# Reshaping a nanobody against a Rhodobium YARHG domain-containing protein

The target is a YARHG domain-containing protein from Rhodobium, or possibly one domain of it: MTTTRISTRLAVAAALAAPLMLGIAAQPAAAKDIQDICRNYAQRAVDDNAENVRMNCGFNGNRWNASKQFHAAWCRERKANRGKMRDQEQERAKQLQKCANKNKPRRDKKG

The starting binder is a nanobody, numbered sequentially along its chain: EVQLVESGGGVVQPGGSLRLSCVASRIGYRIKESAWYRQTPGNQRDWLATIMDDGFIIYADSVKGRFTVSRDNAKNTVYLQMNSLRPEDTALYYCRDDGTGYWGQGTLVTVSS

The predicted pose of the binder on its target:
């Protein structure tokens, strides 16, 4: 007498009710910071060019580019380097001041 | 007075390539900084790419990876190599001398099947 019994083992799979992890992945802070920095820099650059146009200074070249997209791309290619941005802003300010001085009445020169 | 002359425009299928050229017409004038722009009817000219006097090149996001600027100083010529062209690249393409602010007359690029 051969009696074969097949024992079915029930594997109780515990349903892991893990709370959904806070699934909002923050963007990498460095990449967002560069985009924000360069957007703000580009706005300042085109504002400076608006003064160039308003005062009829006639400055040209890439420092005076009217495209905000150009200045933002320039800034990103420089990895938002603070020294390079500062150099551009200082040169624009220097040239604008020179233009403003040119519009002042001439003073008599001391001999 | 400096006049820039663009050439190389034409009709091309999507996915195709074209090379545009820009040369200054004045004998002895050297293009130091220049840019490529394009314009569709009713719109402002869109900046595409700039080559700086030190040779550094900056691209607009919309064309980066597909368009390449180069310069041949012996020929006083700036090039725009356009690859993987799309119908939305159809436009009048301009070269600008950033030192003087002068524009070329434009060369038409049409991307259509």
């Amino acid at each position: 007498m051969t009696t074969t019994r097949i024992s079915t083992r029930l594997a109780v799979a515990a349903a892991l009710a893990a709370p959904l992890m806070l699934g909002i992945a923050a963007q990498p802070a460095a990449a967002k910071d560069i985009q924000d920095i360069c957007r703000n820099y580009a706005q300042r650059a085109v504002d400076d060019n608006a003064e160039n146009v308003r005062m009829n200074c006639g400055f040209n070249g890439n420092r005076w580019n009217a495209s905000k997209q150009f200045h933002a791309a320039w800034c990103r290619e420089r990895k938002a380097n603070r020294g390079k941005m500062r150099d551009q802003e200082q040169e624009r300010a220097k040239q604008l001041q020179k233009c403003a001085n040119k519009n002042k009445p001439r003073r008599d020169k001391k001999g | 007075e400096v006049q820039l002359v663009e050439s190389g425009g034409g009709v091309v299928q999507p996915g195709g390539s074209l090379r545009l050229s820009c040369v200054a017409s004045r004998i002895g004038y050297r293009i130091k900084e220049s840019a490529w722009y394009r314009q569709t009817p009713g719109n402002q000219r869109d900046w595409l790419a700039t080559i700086m006097d030190d040779g550094f090149i900056i691209y607009a996001d919309s064309v980066k990876g597909r368009f390449t600027v180069s310069r041949d100083n012996a020929k006083n010529t700036v090039y725009l190599q356009m690859n993987s062209l799309r119908p939305e690249d159809t436009a009048l393409y301009y070269c600008r001398d950033d030192g003087t602010g002068y524009w070329g007359q434009g060369t038409l690029v049409t991307v259509s099947s």

The target site comprises loop residues Asn60, Gly61, Asn62, Asn65 and Ser67, and helical residues Gln69, Phe70, Ala73, Trp74, Arg76, Glu77 and Arg78. The binder meets the loop mainly through CDR1 and CDR3, and the helical surface through CDR2 and nearby framework. All structures and binding changes here are computed, and none is confirmed by measurement.

Each step modifies the parent, the best design so far. Substitutions always refer to the binder.

## Step 1: F56H

Per the model, F56H moves binding neither up nor down. In CDR2, Phe56 lies against target Glu77 and Arg78. Histidine hydrogen-bonds to Glu77 but leaves Arg78, and binder Lys64 loses its salt bridge to Glu77. These changes may cancel, and the parent stays.

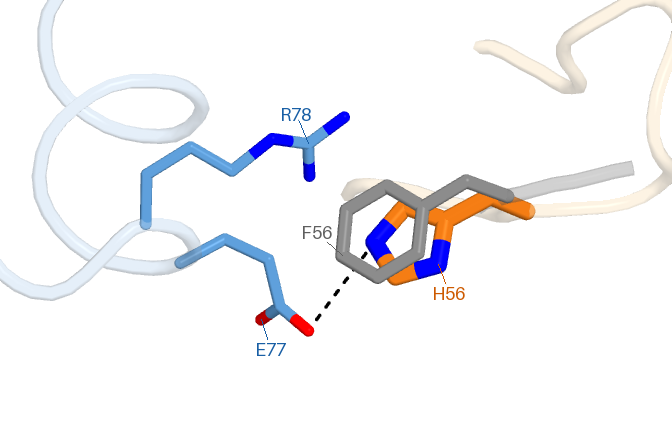
F56H beside target Glu77 and Arg78, with the old side chain gray, the new one orange and target residues blue. In every panel, a dashed line is a polar contact in that particular model; only those that persist from model to model count as bonds in the text.

## Step 2: F56Y/G99S/T100Y

With F56Y/G99S/T100Y, predicted affinity falls. Tyr56 keeps target Glu77 but loses Arg78, which pairs with binder Asp54. In CDR3, positions 99 and 100 give up their faint contact with target Asn60. No single cause can be separated, and the set is dropped.

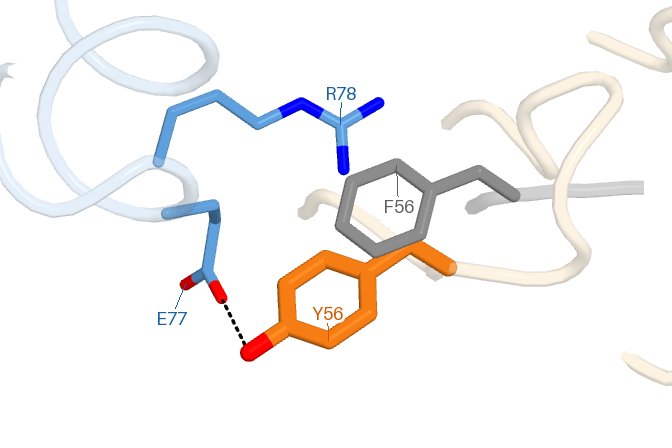
F56Y with target Glu77 and Arg78.

## Step 3: T50I/F56W

When modeled, T50I/F56W appears to impair binding. In CDR2, Ile50 adds target Asn62 to threonine's contact with Phe70, while Trp56 retains only Arg78. Framework Trp47 gains a hydrogen bond to target Ser67 but leaves Gln69 and Ala73. The added bulk may shift the binder, and neither substitution is kept.

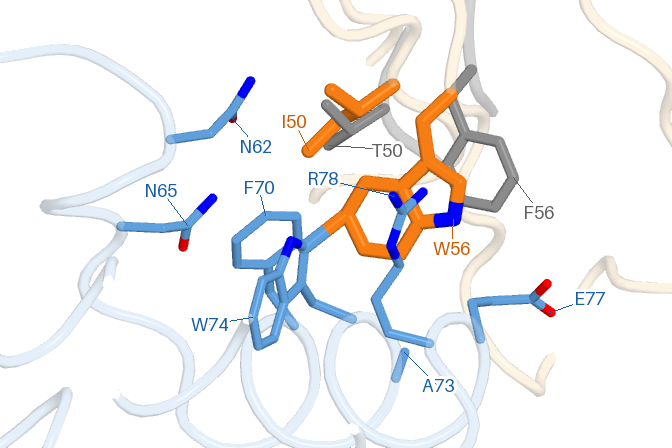
T50I/F56W amid target Asn62, Phe70, Glu77, Arg78 and their neighbors.

## Step 4: M52F/F56L

M52F/F56L likely favors complex formation. Met52 in CDR2 contacts only target Asn62, whereas phenylalanine also reaches Phe70 and Trp74, plausibly because its flat ring suits these aromatic neighbors. Leu56 preserves contact with Glu77 and Arg78.

The binder's Asp61 and Lys64 lose their salt bridges, but its Asp54 pairs with target Arg78, and hydrogen bonds form to Gln69 and the Asn62 backbone. This variant becomes the parent.

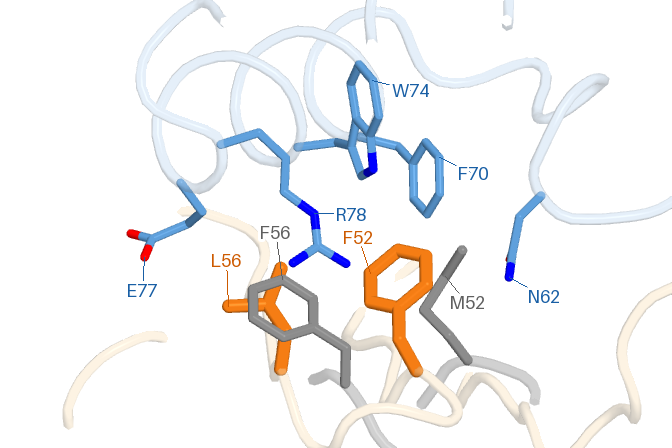
M52F/F56L with target Asn62, Phe70, Trp74, Glu77 and Arg78.

## Step 5: F52V/I58L

The binder with F52V/I58L should bind less avidly than the parent. Val52 only grazes target Asn62 and Phe70 and no longer reaches Trp74. In CDR2, Leu58 retains isoleucine's contacts with Phe70, Ala73, Trp74 and Glu77. The missing ring is therefore the likelier cause, and the parent stands.

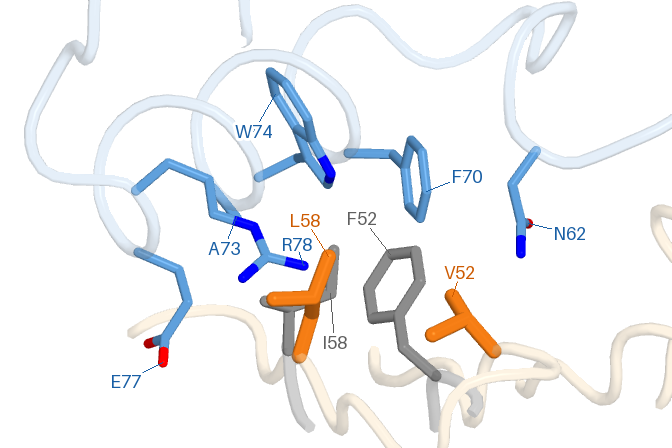
F52V/I58L with target Asn62, Phe70, Ala73, Trp74, Glu77 and Arg78.

## Step 6: E33D

Per the model, E33D moves binding upward. Both acids at this CDR1 position hydrogen-bond to target Asn62, so the contacts do not explain the gain. The shorter aspartate may sacrifice less flexibility in making the bond. Asp33 is carried forward.

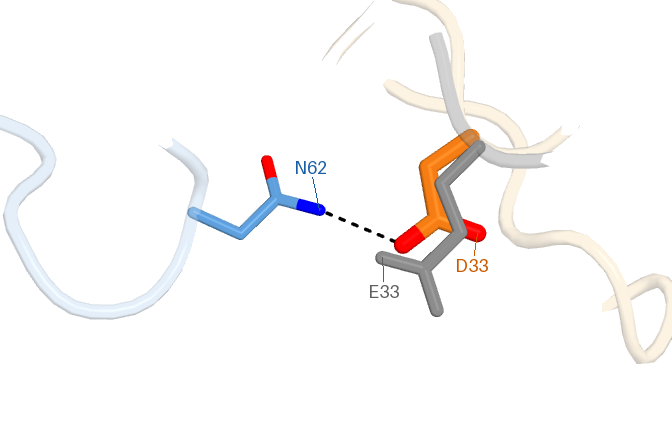
E33D beside target Asn62.

## Step 7: L56T/R96I

On introducing L56T/R96I, predicted affinity falls sharply. Thr56 holds target Glu77 but loses Arg78. In CDR3, Arg96 has no stable target contact, and isoleucine merely brushes Asn60. Binder Asp33 also loses its bond to Asn62, and Ile58 leaves Phe70, suggesting a wider disturbance. The pair is discarded.

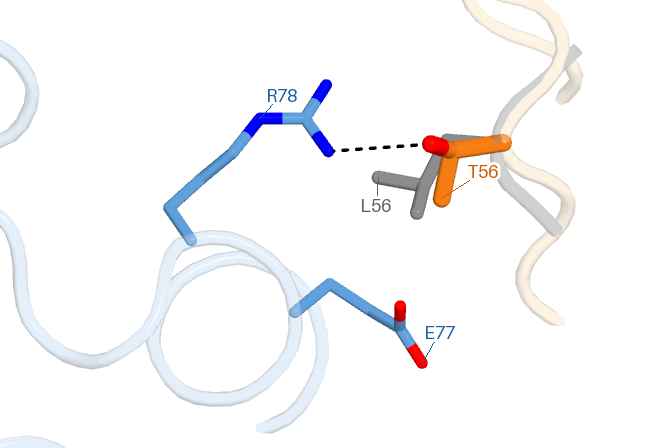
L56T with target Glu77 and Arg78.

## Step 8: F52Y/D98Q

The modeled pair F52Y/D98Q appears to impair binding severely. Tyr52 keeps target Asn62 but loses Phe70 and Trp74, perhaps because its hydroxyl fits poorly there. Binder Leu56 also leaves Glu77 and Arg78. In CDR3, Gln98 stays against Gly61 and Asn62 and hydrogen-bonds to both, but lacks aspartate's charge. Either substitution could contribute, and neither is retained.

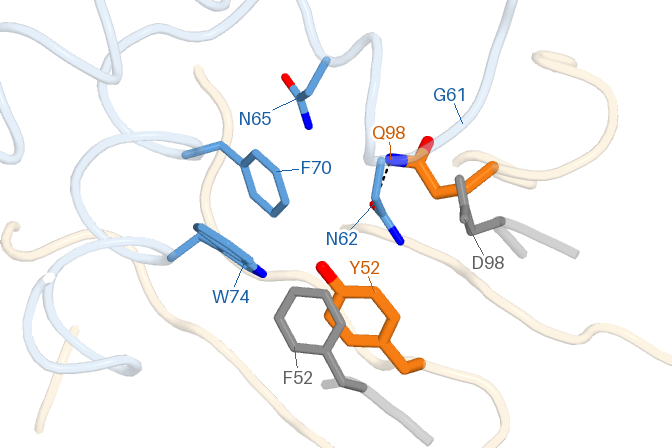
F52Y/D98Q with target Gly61, Asn62, Asn65, Phe70 and Trp74.

## Step 9: T50F/F52R/R96K

T50F/F52R/R96K likely disfavors complex formation strongly. Arg52 abandons the aromatic packing and brings a positive charge near target Arg78, which probably repels it. Phe50 adds contact with Asn62, but binder Asp33 loses its bond there and Asp54 its salt bridge. Lys96, like arginine, finds no lasting partner. The parent is unchanged.

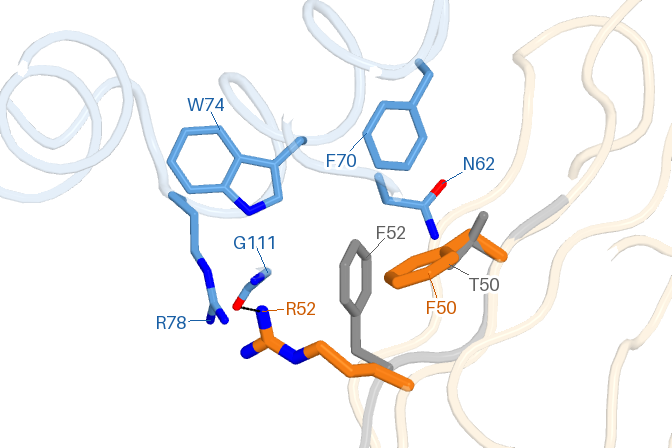
T50F/F52R near target Asn62, Phe70, Trp74 and Arg78.

## Step 10: L56F

The binder with L56F should bind about as avidly as the parent. Both side chains cover target Glu77 and Arg78. The salt bridges of binder Asp61 and Lys64 return, while the bond to Gln69 disappears. Leu56 stays, and the tie suggests that M52F supplies the gain in step 4.

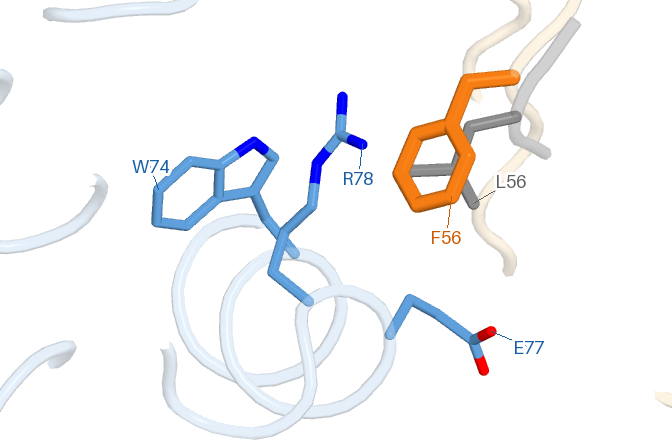
L56F with target Trp74, Glu77 and Arg78.

## Step 11: D33E/F52A

Per the model, D33E/F52A moves binding steeply downward. Glu33 now bonds to the backbone of target Asn62. Ala52 is too short to reach Phe70 or Trp74, and binder Ile58 also loses Phe70. Undoing step 6 probably compounds the loss of the ring, and the variant is set aside.

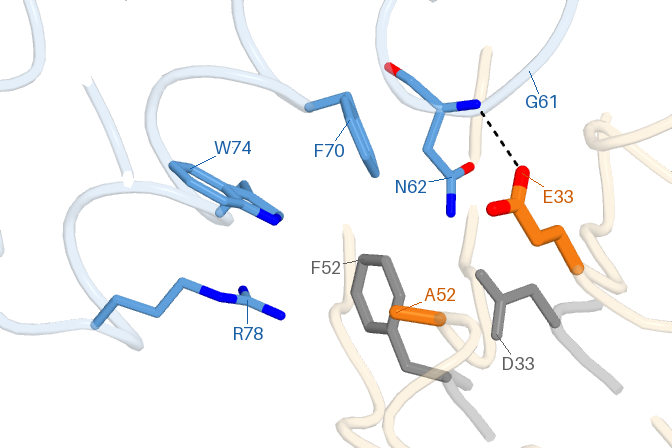
D33E/F52A with target Gly61, Asn62, Phe70, Trp74 and Arg78.

## Step 12: L56F/I58V/D98E

With L56F/I58V/D98E, predicted affinity rises. Phe56 now reaches target Trp74 as well as Glu77 and Arg78, perhaps using room left by Val58, which keeps isoleucine's partners. The longer Glu98 hydrogen-bonds to Asn65 in place of the Asn62 backbone, and its own backbone bonds to Gly61. Binder Asp61 and Lys64 regain their salt bridges as Asp54 loses its own.

Since L56F alone is neutral, the gain probably requires at least one of the other substitutions. The whole set passes into the new parent.

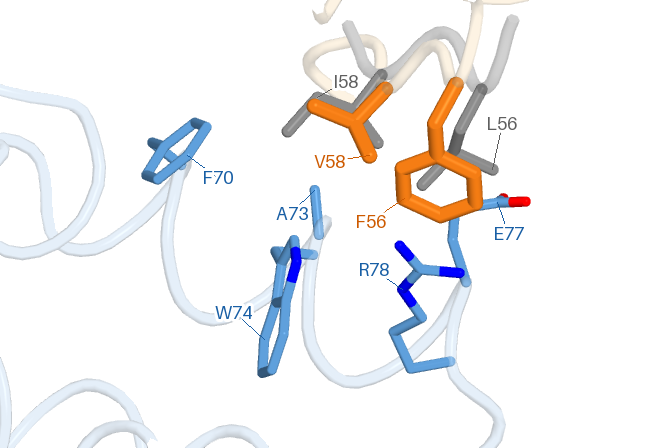
L56F/I58V with target Phe70, Ala73, Trp74, Glu77 and Arg78.

## Step 13: T50D/F56L

In the model, T50D/F56L appears to impair binding greatly. No reliable complex emerges, so new contacts cannot be assigned. Leu56 is tolerated earlier, which casts suspicion on Asp50: a charge buried against target Phe70 would be costly. The parent is retained.

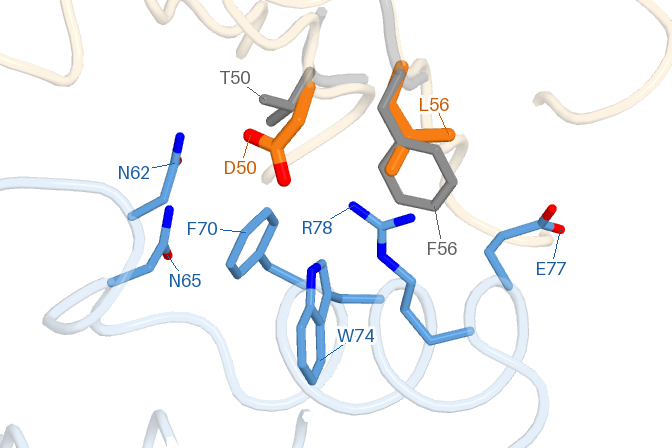
T50D/F56L laid onto the parent's pose, near target Phe70, Trp74, Glu77 and Arg78.

## Step 14: D33L/F52N

D33L/F52N likely disfavors complex formation by a wide margin. The side chain of Leu33 cannot hydrogen-bond to target Asn62. Asn52 does bond there, but gives up Phe70 and Trp74, and binder Phe56 and Val58 lose packing too. Exchanging the polar and nonpolar roles seems to suit this surface poorly, and the pair is dropped.

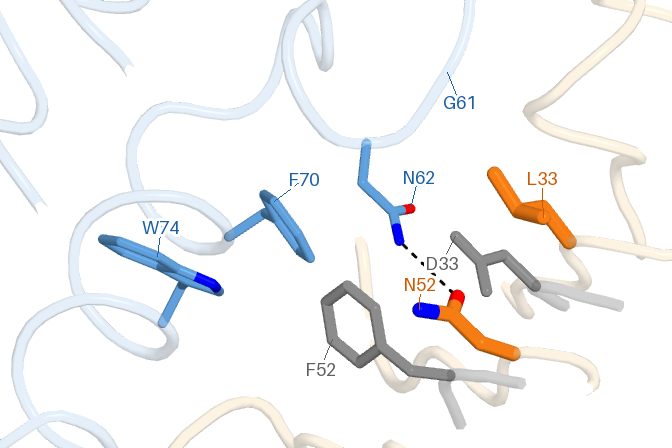
D33L/F52N with target Gly61, Asn62, Phe70 and Trp74.

## Step 15: T50Y/F56D

The binder with T50Y/F56D should bind far less avidly than the parent. Its placement is too uncertain to read contacts. Tyr50 might crowd target Phe70, while Asp56 replaces a packing ring with a negative charge near Glu77. Neither is adopted.

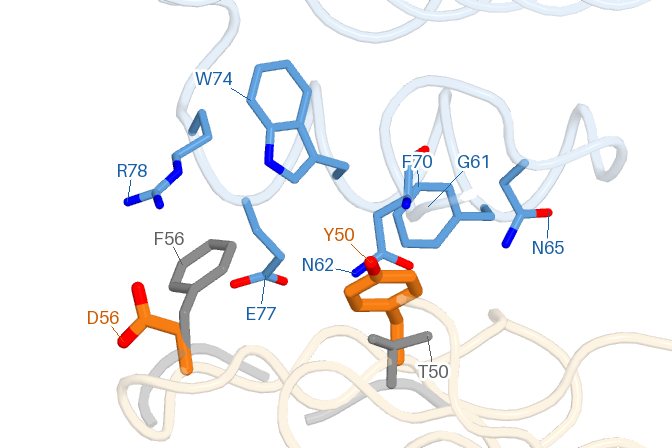
T50Y/F56D laid onto the parent's pose, near target Phe70, Trp74, Glu77 and Arg78.

## Step 16: G99T

Per the model, G99T leaves binding about level. Gly99 skims target Asn60 and Gly61, and threonine skims only Asn60, consistent with a peripheral position. Gly99 remains.

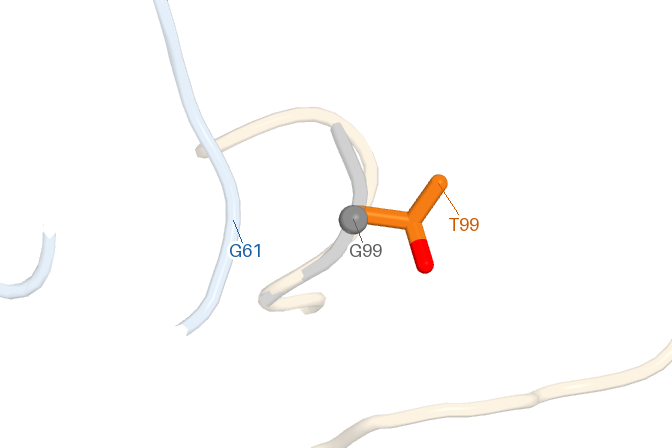
G99T beside target Gly61.

## The resulting design

The best design comes from step 12 and carries E33D/M52F/I58V/D98E: EVQLVESGGGVVQPGGSLRLSCVASRIGYRIKDSAWYRQTPGNQRDWLATIFDDGFIVYADSVKGRFTVSRDNAKNTVYLQMNSLRPEDTALYYCRDEGTGYWGQGTLVTVSS

It is predicted to bind far better than the starting nanobody, with a confidently modeled interface.

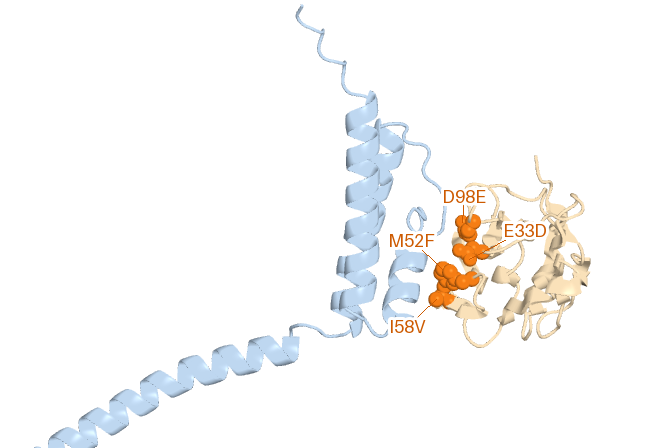
The final complex, with the target pale blue, the binder pale orange and side chains that differ from the start as orange spheres.

## What this target wants from a binder

The predictions favor a nonpolar CDR2 surface over target Phe70, Ala73 and Trp74. Binder Phe52 appears central: every smaller, more polar or charged replacement fares worse, although always alongside other substitutions. Val58 and framework Trp47 extend this surface. Position 56 accepts phenylalanine, leucine or histidine in the backgrounds tested, while position 50 seems best left as a small, neutral threonine.

At the target loop, the predictions favor hydrogen-bonding side chains of suitable length: binder Asp33 for Asn62, and Glu98 for Asn65, which framework Tyr37 also bonds. The salt bridges from binder Asp61 to target Arg76 and from Lys64 to Glu77 are present in the best design, but come and go without tracking the outcomes.

The models argue against bulk or charge at position 50, like charges facing target Glu77 or Arg78, and trading aromatic packing at position 52 for a hydrogen bond.